A methionine, set on a strand beside a helical face of mixed greasy and charged residues, marked the site examined here on a bacterial DUF5615 domain-containing protein. The binder was a 122-residue nanobody. Every structure and every effect on binding was a computational judgment, not a measurement.

Target sequence: MKILLDMNLSPSWVSTLRDGGHQATHWSSVGDASAPDTEIMQWARDHEHVVFTHDLDYGALLYATNASAPSVIQIRGEELRPQFIGDLVMSAIRKASVDLLAGALVTIDPHKMRISTLPLGRKG

Starting nanobody: QWQLVESGGGLVQAGGSLRLSCTASGFTFSDLDMGWYRQTAGNEREWVAFIYSDGDTNYADSVKGRFTISRDNAKNTVYLQMNSLKPEDTAVYYCATLARYPGSEREAEYYWGQGTPVTVSS

A model of the two together, with the target as the first chain:
């Protein structure tokens, strides 16, 4: 799976995701560190990447724009280092892989994972 | 419904060994990724070892070479073999997995056992 990490996650996640068999790119190697979330999301759409983030704004943007892409993996919690939560996150990505490839917001915290099919707004 | 039951904890002297068991009841044990965690009083729960459904394993640095995680899919059980135990291994040990609710493709919960206490005396 192609995964784009935003600026608020450590680049150390790149090696963790690659060890799990994913193609991982950190935004710092792609564009401006001050780029707005909408620019990062557009790049992810154009290059078929799933966005991996700690930022709540990506889910809000998906909802507000009724977007079907990009898929977003959003982690929540105070301890975000891969050596602490990496195996939980990798397990969640494995379980949600079909949904992430089809268009989903996947939220992960120490208690649960939730998969919300895109678009997040009212469905027909 | 998911139920995780740990067993095998107890009192052991430093340098000794224990084997912990985590028996799961649920729909598809062979698909579960299972982990062991531990918690001491006043501290956050820390990761110990993890075993994926395909058999891959990973260990915290503090236990590498001393602890071994394994699974027996026929018995719906994950084991933690703990050797060369130290007083700092004293904790309540929990097993955990991420499991989808029956009939739900959209929600999963990290399910935890009640814990089994391990005390390592000097």
């Amino acid at each position: 799976m192609k995964i784009l990490l935003d600026m608020n996650l450590s680049p150390s996640w790149v090696s963790t995701l690659r060890d799990g068999g994913h193609q991982a790119t950190h935004w710092s190697s792609v564009g401006d560190a001050s780029a707005p979330d909408t620019e990062i999301m557009q790049w992810a759409r154009d290059h078929e990447h799933v966005v991996f983030t700690h930022d709540l704004d990506y889910g809000a943007l998906l909802y507000a724009t009724n977007a079907s892409a990009p898929s977003v993996i959003q982690i929540r919690g105070e301890e975000l280092r891969p050596q602490f939560i990496g195996d939980l996150v990798m397990s969640a990505i494995r379980k949600a892989s079909v949904d992430l490839l089809a268009g989903a917001l996947v939220t992960i915290d120490p208690h649960k994972m939730r998969i919300s099919t895109l678009p997040l707004g009212r469905k027909g | 419904q998911w139920q995780l039951v740990e067993s095998g904890g107890g009192l052991v002297q430093a340098g000794g060994s224990l084997r912990l068991s985590c028996t799961a009841s649920g729909f598809t044990f062979s698909d579960l990724d299972m982990g062991w965690y531990r918690q001491t009083a006043g501290n956050e729960r820390e990761w110990v070892a993890f075993i994926y459904s395909d058999g891959d394993t990973n260990y915290a640095d503090s236990v590498k070479g001393r602890f071994t995680i394994s699974r027996d899919n026929a018995k719906n059980t994950v084991y933690l073999q703990m050797n060369s135990l130290k007083p700092e291994d004293t904790a309540v040990y929990y097993c955990a997995t991420l499991a989808r609710y029956p009939g739900s493709e959209r929600e999963a919960e990290y399910y935890w056992g009640q814990g089994t206490p391990v005390t390592v005396s000097s």

Residues were numbered sequentially along each chain, not by an antibody convention. Each mutant was built on the best design so far, the incumbent, and compared with it.

## Mutant 1: Y52H

Y52H was predicted to destabilize the complex with the target. It replaced a CDR2 tyrosine with a smaller, more polar ring. Neither the starting nanobody nor the mutant could be placed reliably on the target, so no contact explained the loss.

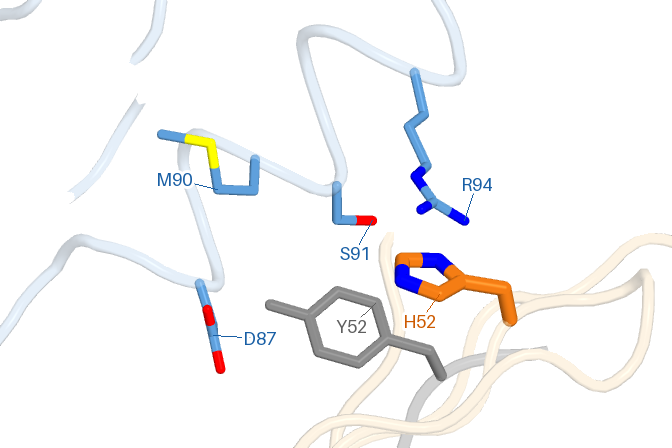
Y52H near target Asp87, Met90, Ser91 and Arg94, with the old side chain gray, the new one orange and target residues blue. These views use one predicted model apiece and draw its polar contacts as dashes; the discussion ignores those that don't recur across predictions.

## Mutant 2: F50R+Y110D

F50R+Y110D produced weaker predicted binding. Two aromatic residues, in CDR2 and CDR3, became charged, which may have removed useful packing surface. The binding geometry remained uncertain, and neither substitution could be blamed alone.

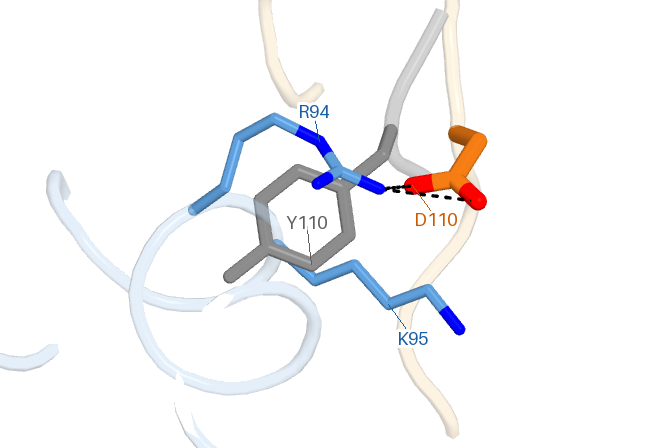
Y110D near target Arg94 and Lys95, with the old binder laid onto the new pose.

## Mutant 3: L32Y

Set against the incumbent, L32Y was predicted to underperform. A CDR1 leucine became a bulkier aromatic residue, but there was again no dependable placement to interpret. The starting design stayed.

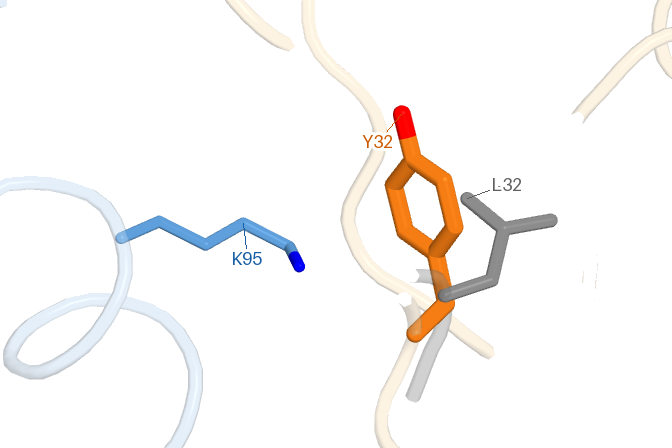
L32Y near target Lys95.

## Mutant 4: F50S+A108W

The model suggested that F50S+A108W left affinity far higher than before. The nanobody now took a defined position. Its Ser50 hydrogen-bonded to target Asp87, while Trp108 in CDR3 lay against target Lys95 and Met113 and formed a backbone-to-backbone hydrogen bond with that methionine.

A broad indole ring suits the flexible, nonpolar stretches of methionine and lysine side chains, although this mutant alone could not divide the credit. Both substitutions were carried forward.

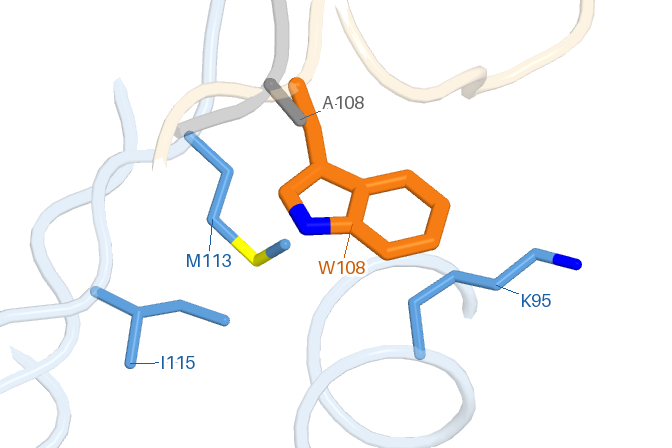
A108W with target Lys95, Met113 and Ile115.

## Mutant 5: S30R

S30R, placed in the incumbent, seemed inconsequential for predicted binding. Neither serine nor arginine kept a consistent contact with the target from this CDR1 position, so the added charge apparently had no partner. It was not kept.

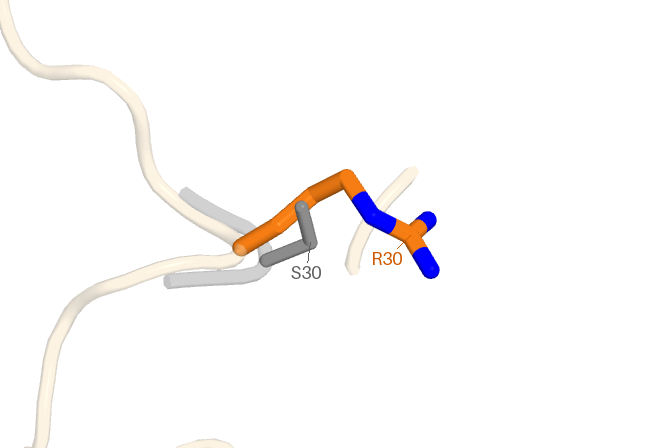
S30R, with no target residue close enough to be drawn.

## Mutant 6: R106S

Predicted affinity for the R106S mutant stayed about the same, and the incumbent stood. Both residues hydrogen-bonded to the backbone of target Ile115 through their own backbone, which probably explained the tolerance. Elsewhere, binder Trp108 gained contact with target Ile115, while binder Leu98 lost contact with target Ser91.

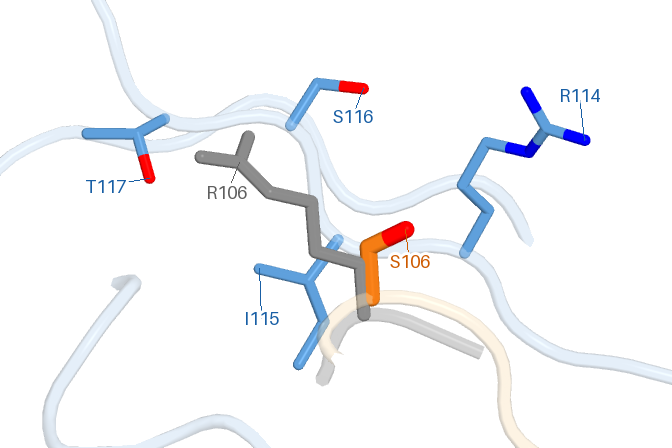
R106S with target Arg114, Ile115, Ser116 and Thr117.

## Mutant 7: W108A

W108A was computed to destabilize the complex severely. Without the ring that had covered target Lys95 and Met113, the nanobody no longer had a reliable placement. Because binder Ser50 was still present, this reversion isolated the tryptophan as a major contributor. Trp108 stayed.

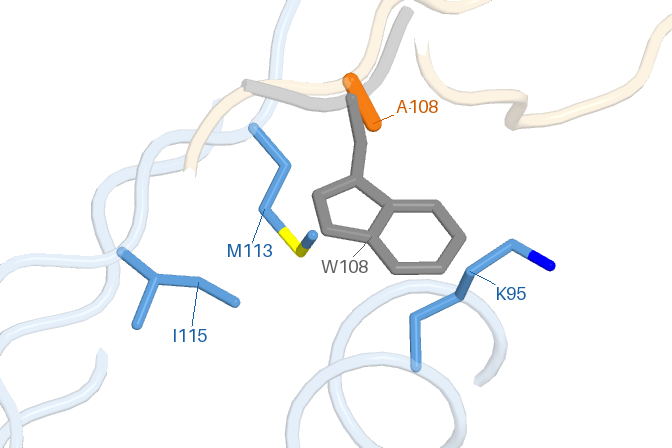
W108A with target Lys95, Met113 and Ile115.

## Mutant 8: R106K

R106K produced essentially unaltered binding in the model. Lysine preserved the positive charge and the backbone bond to target Ile115, and added packing against that residue without evident benefit. With three side chains faring alike, the main chain appeared to matter most here. Arginine was retained.

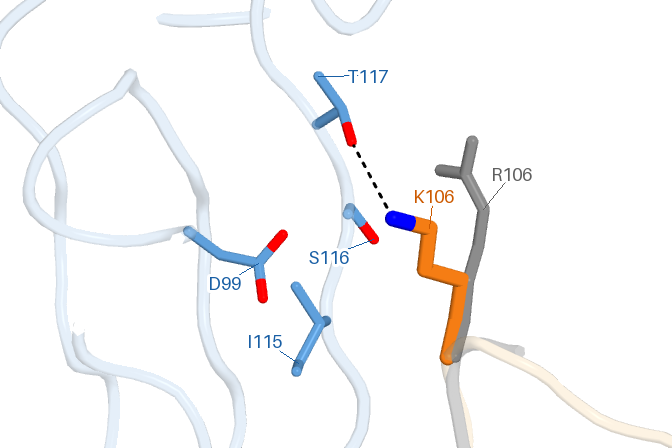
R106K with target Asp99, Ile115, Ser116 and Thr117.

## Mutant 9: W108E

Against the incumbent, W108E was predicted to fall far short, and it was dropped. Glutamate might in principle have paired with target Lys95, but no trustworthy arrangement emerged. A small, charged side chain was probably a poor replacement for an indole resting on target Lys95 and Met113.

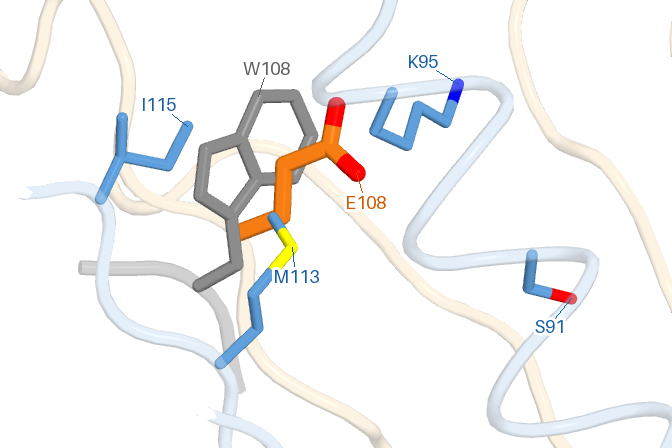
W108E laid onto the earlier design's pose, with target Ser91, Lys95, Met113 and Ile115.

## Mutant 10: S50F

The model suggested that S50F, which restored the starting residue, raised affinity. Serine's hydrogen bond to target Asp87 gave way to a ring packed against Asp87, Leu88 and Ser91 on the target's helical face.

Neighbors adjusted too. Binder Asp33 traded its salt bridge with target Arg94 for hydrogen bonding and packing with Ser91. Binder Tyr37 moved its hydrogen bond from target Asp87 to the Ile85 backbone, and binder Trp47 lost contact with Asp87. Covering the helix was apparently worth more than the contacts surrendered. This mutant became the incumbent, differing from the start only by A108W.

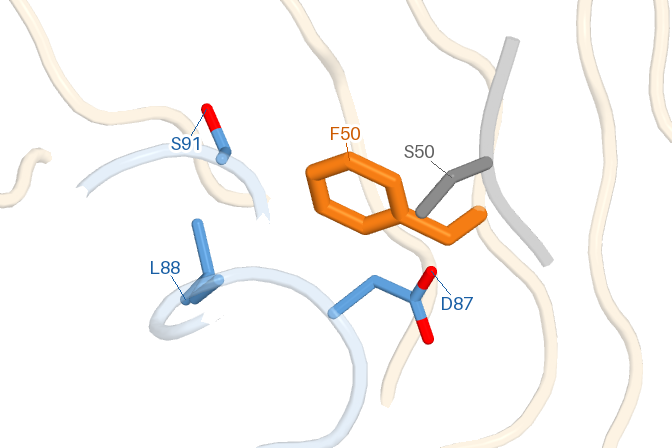
S50F with target Asp87, Leu88 and Ser91.

## Mutant 11: W108Q

In the new incumbent, W108Q appeared strongly unfavorable to predicted binding and was discarded. Tryptophan's contacts with target Lys95 and Met113 gave way to an uncertain placement. Since glutamine is neutral, charge alone was unlikely to explain the earlier glutamate result; the common factor was the missing ring.

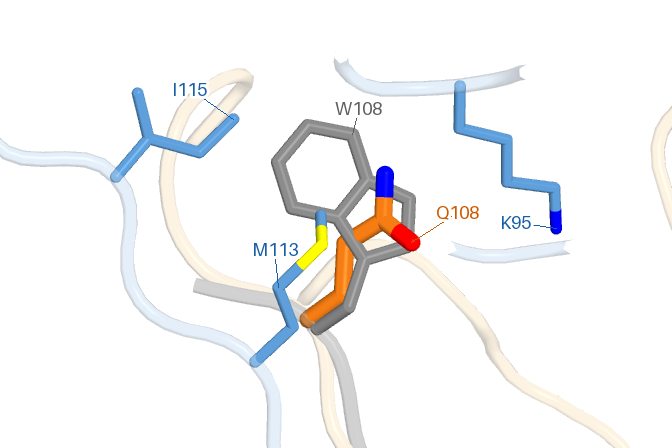
W108Q with target Lys95, Met113 and Ile115.

## Mutant 12: Y110F

Predicted affinity for the Y110F mutant went up, making it the incumbent. Like tyrosine, phenylalanine nestled among target Leu88, Ile108, Pro110, His111 and Lys112, with a main-chain hydrogen bond to His111. Binder Trp47 gained a backbone bond with target Phe84, while binder Asn58 and Leu98 lost packing against target Asp87 and Met113, respectively.

The unchanged contacts at the substituted position did not explain the gain. One possibility was that this partly nonpolar niche preferred a ring without a hydroxyl, which is costly to remove from water.

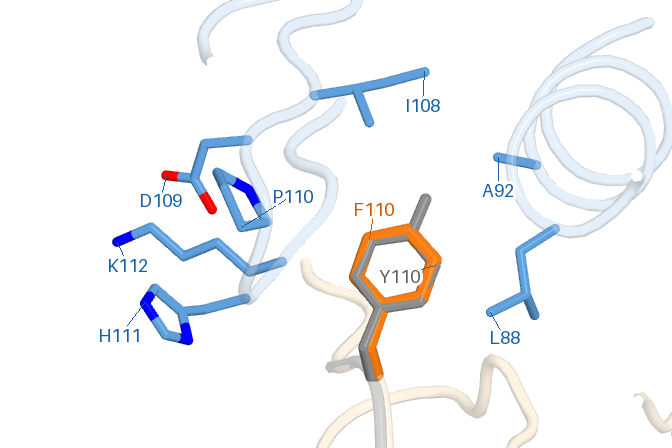
Y110F with target Leu88, Ile108, Pro110, His111 and Lys112.

## Mutant 13: N58D+F110D

N58D+F110D was predicted to destabilize the complex greatly, and no dependable placement remained. Binder Asn58 had hydrogen-bonded to target Asp87, so aspartate there may have brought repulsion. The other aspartate replaced the ring that had lain against target Leu88 and Ile108. Either or both could have caused the loss, and neither was kept.

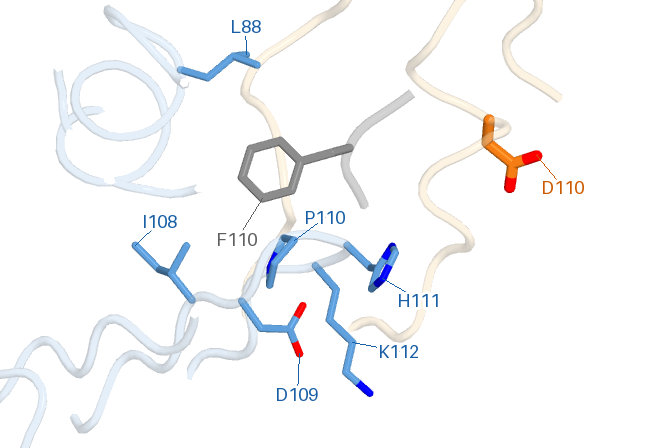
F110D laid onto the earlier design's pose, with target Leu88, Ile108, Pro110, His111 and Lys112.

## Mutant 14: W108Q with Phe110 present

W108Q produced much weaker predicted binding in this background too, and was rejected. This time the complex could be interpreted: glutamine kept the backbone bond and packing with target Met113 but lost Lys95. Binder Asp31 also lost its bond to that lysine.

New contacts, binder Leu98 against target Met113 and a salt bridge from binder Glu107 to target Lys112, did not compensate. Tryptophan's value therefore seemed to lie in spanning strand and helix together.

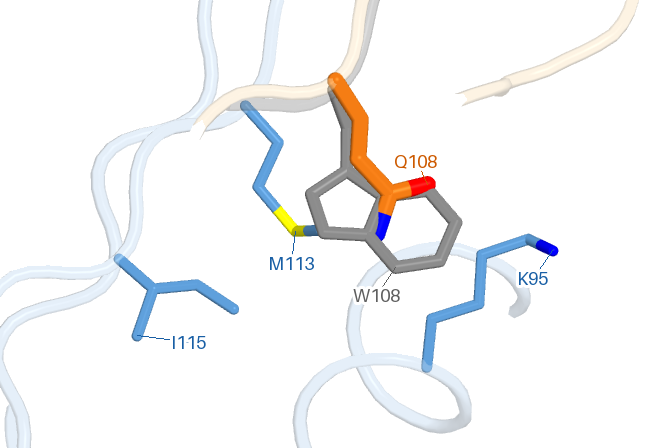
W108Q with target Lys95, Met113 and Ile115.

## Mutant 15: D31I

D31I roughly matched the incumbent in predicted binding and was not adopted. Aspartate and isoleucine both hydrogen-bonded to target Lys95 through the binder's backbone, which plausibly made their very different side chains interchangeable.

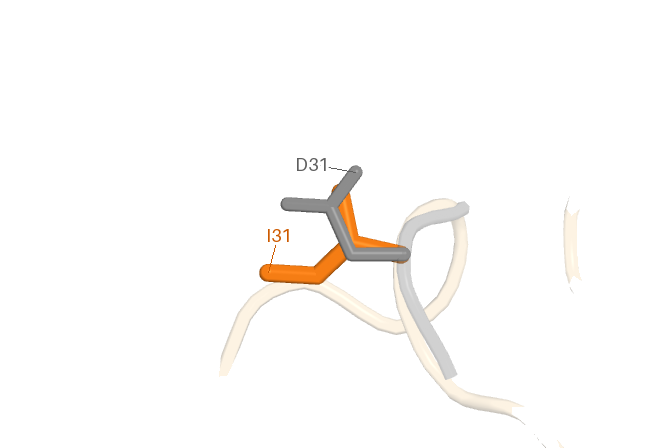
D31I, with no target residue close enough to be drawn.

## Mutant 16: Y52Q

The model suggested that Y52Q left affinity lower than before, so tyrosine stayed. It had hydrogen-bonded to target Asp87 and rested against Asp87, Ser91 and Arg94, whereas glutamine touched only Arg94. Binder Asp33 replaced Asp54 as that arginine's salt-bridge partner, and binder Trp47 lost its backbone bond with target Phe84. Together with the histidine result, this implied that polarity alone could not replace tyrosine's reach and surface.

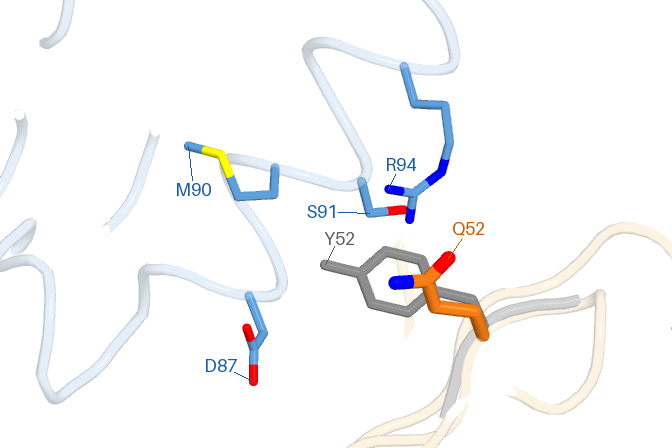
Y52Q with target Asp87, Met90, Ser91 and Arg94.

## The best design and what the target favored

The best design was mutant 12, which carried A108W+Y110F relative to the start. It was predicted to bind far better than the starting nanobody, with moderate confidence in the modelled interface.

Final sequence: QWQLVESGGGLVQAGGSLRLSCTASGFTFSDLDMGWYRQTAGNEREWVAFIYSDGDTNYADSVKGRFTISRDNAKNTVYLQMNSLKPEDTAVYYCATLARYPGSEREWEFYWGQGTPVTVSS

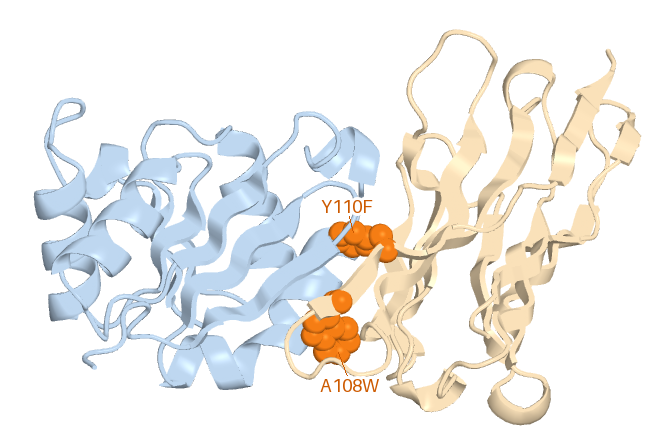
The whole final complex, with the target pale blue, the binder pale orange and the side chains that differ from the start as orange spheres.

The predictions favored a binder that laid aromatic side chains across the target's helical face and neighboring strands. In CDR3, that meant tryptophan at 108, bridging target Lys95 and Met113, and phenylalanine at 110, beside target Leu88 and Ile108. In CDR2, it meant phenylalanine at 50 and tyrosine at 52, over target Asp87 and Ser91.

Backbone hydrogen bonds from binder positions 106, 108 and 110 aligned CDR3 with target Ile115, Met113 and His111. Binder Asp54 and Glu107 added salt bridges to target Arg94 and Arg114, though neither was tested by substitution. Binder positions 30, 31 and 106 tolerated the changes tried but offered no gain. The predictions argued against tyrosine at 32, against the paired aspartates at 58 and 110, and against trading the interface rings for small, polar or charged side chains, above all at binder position 108.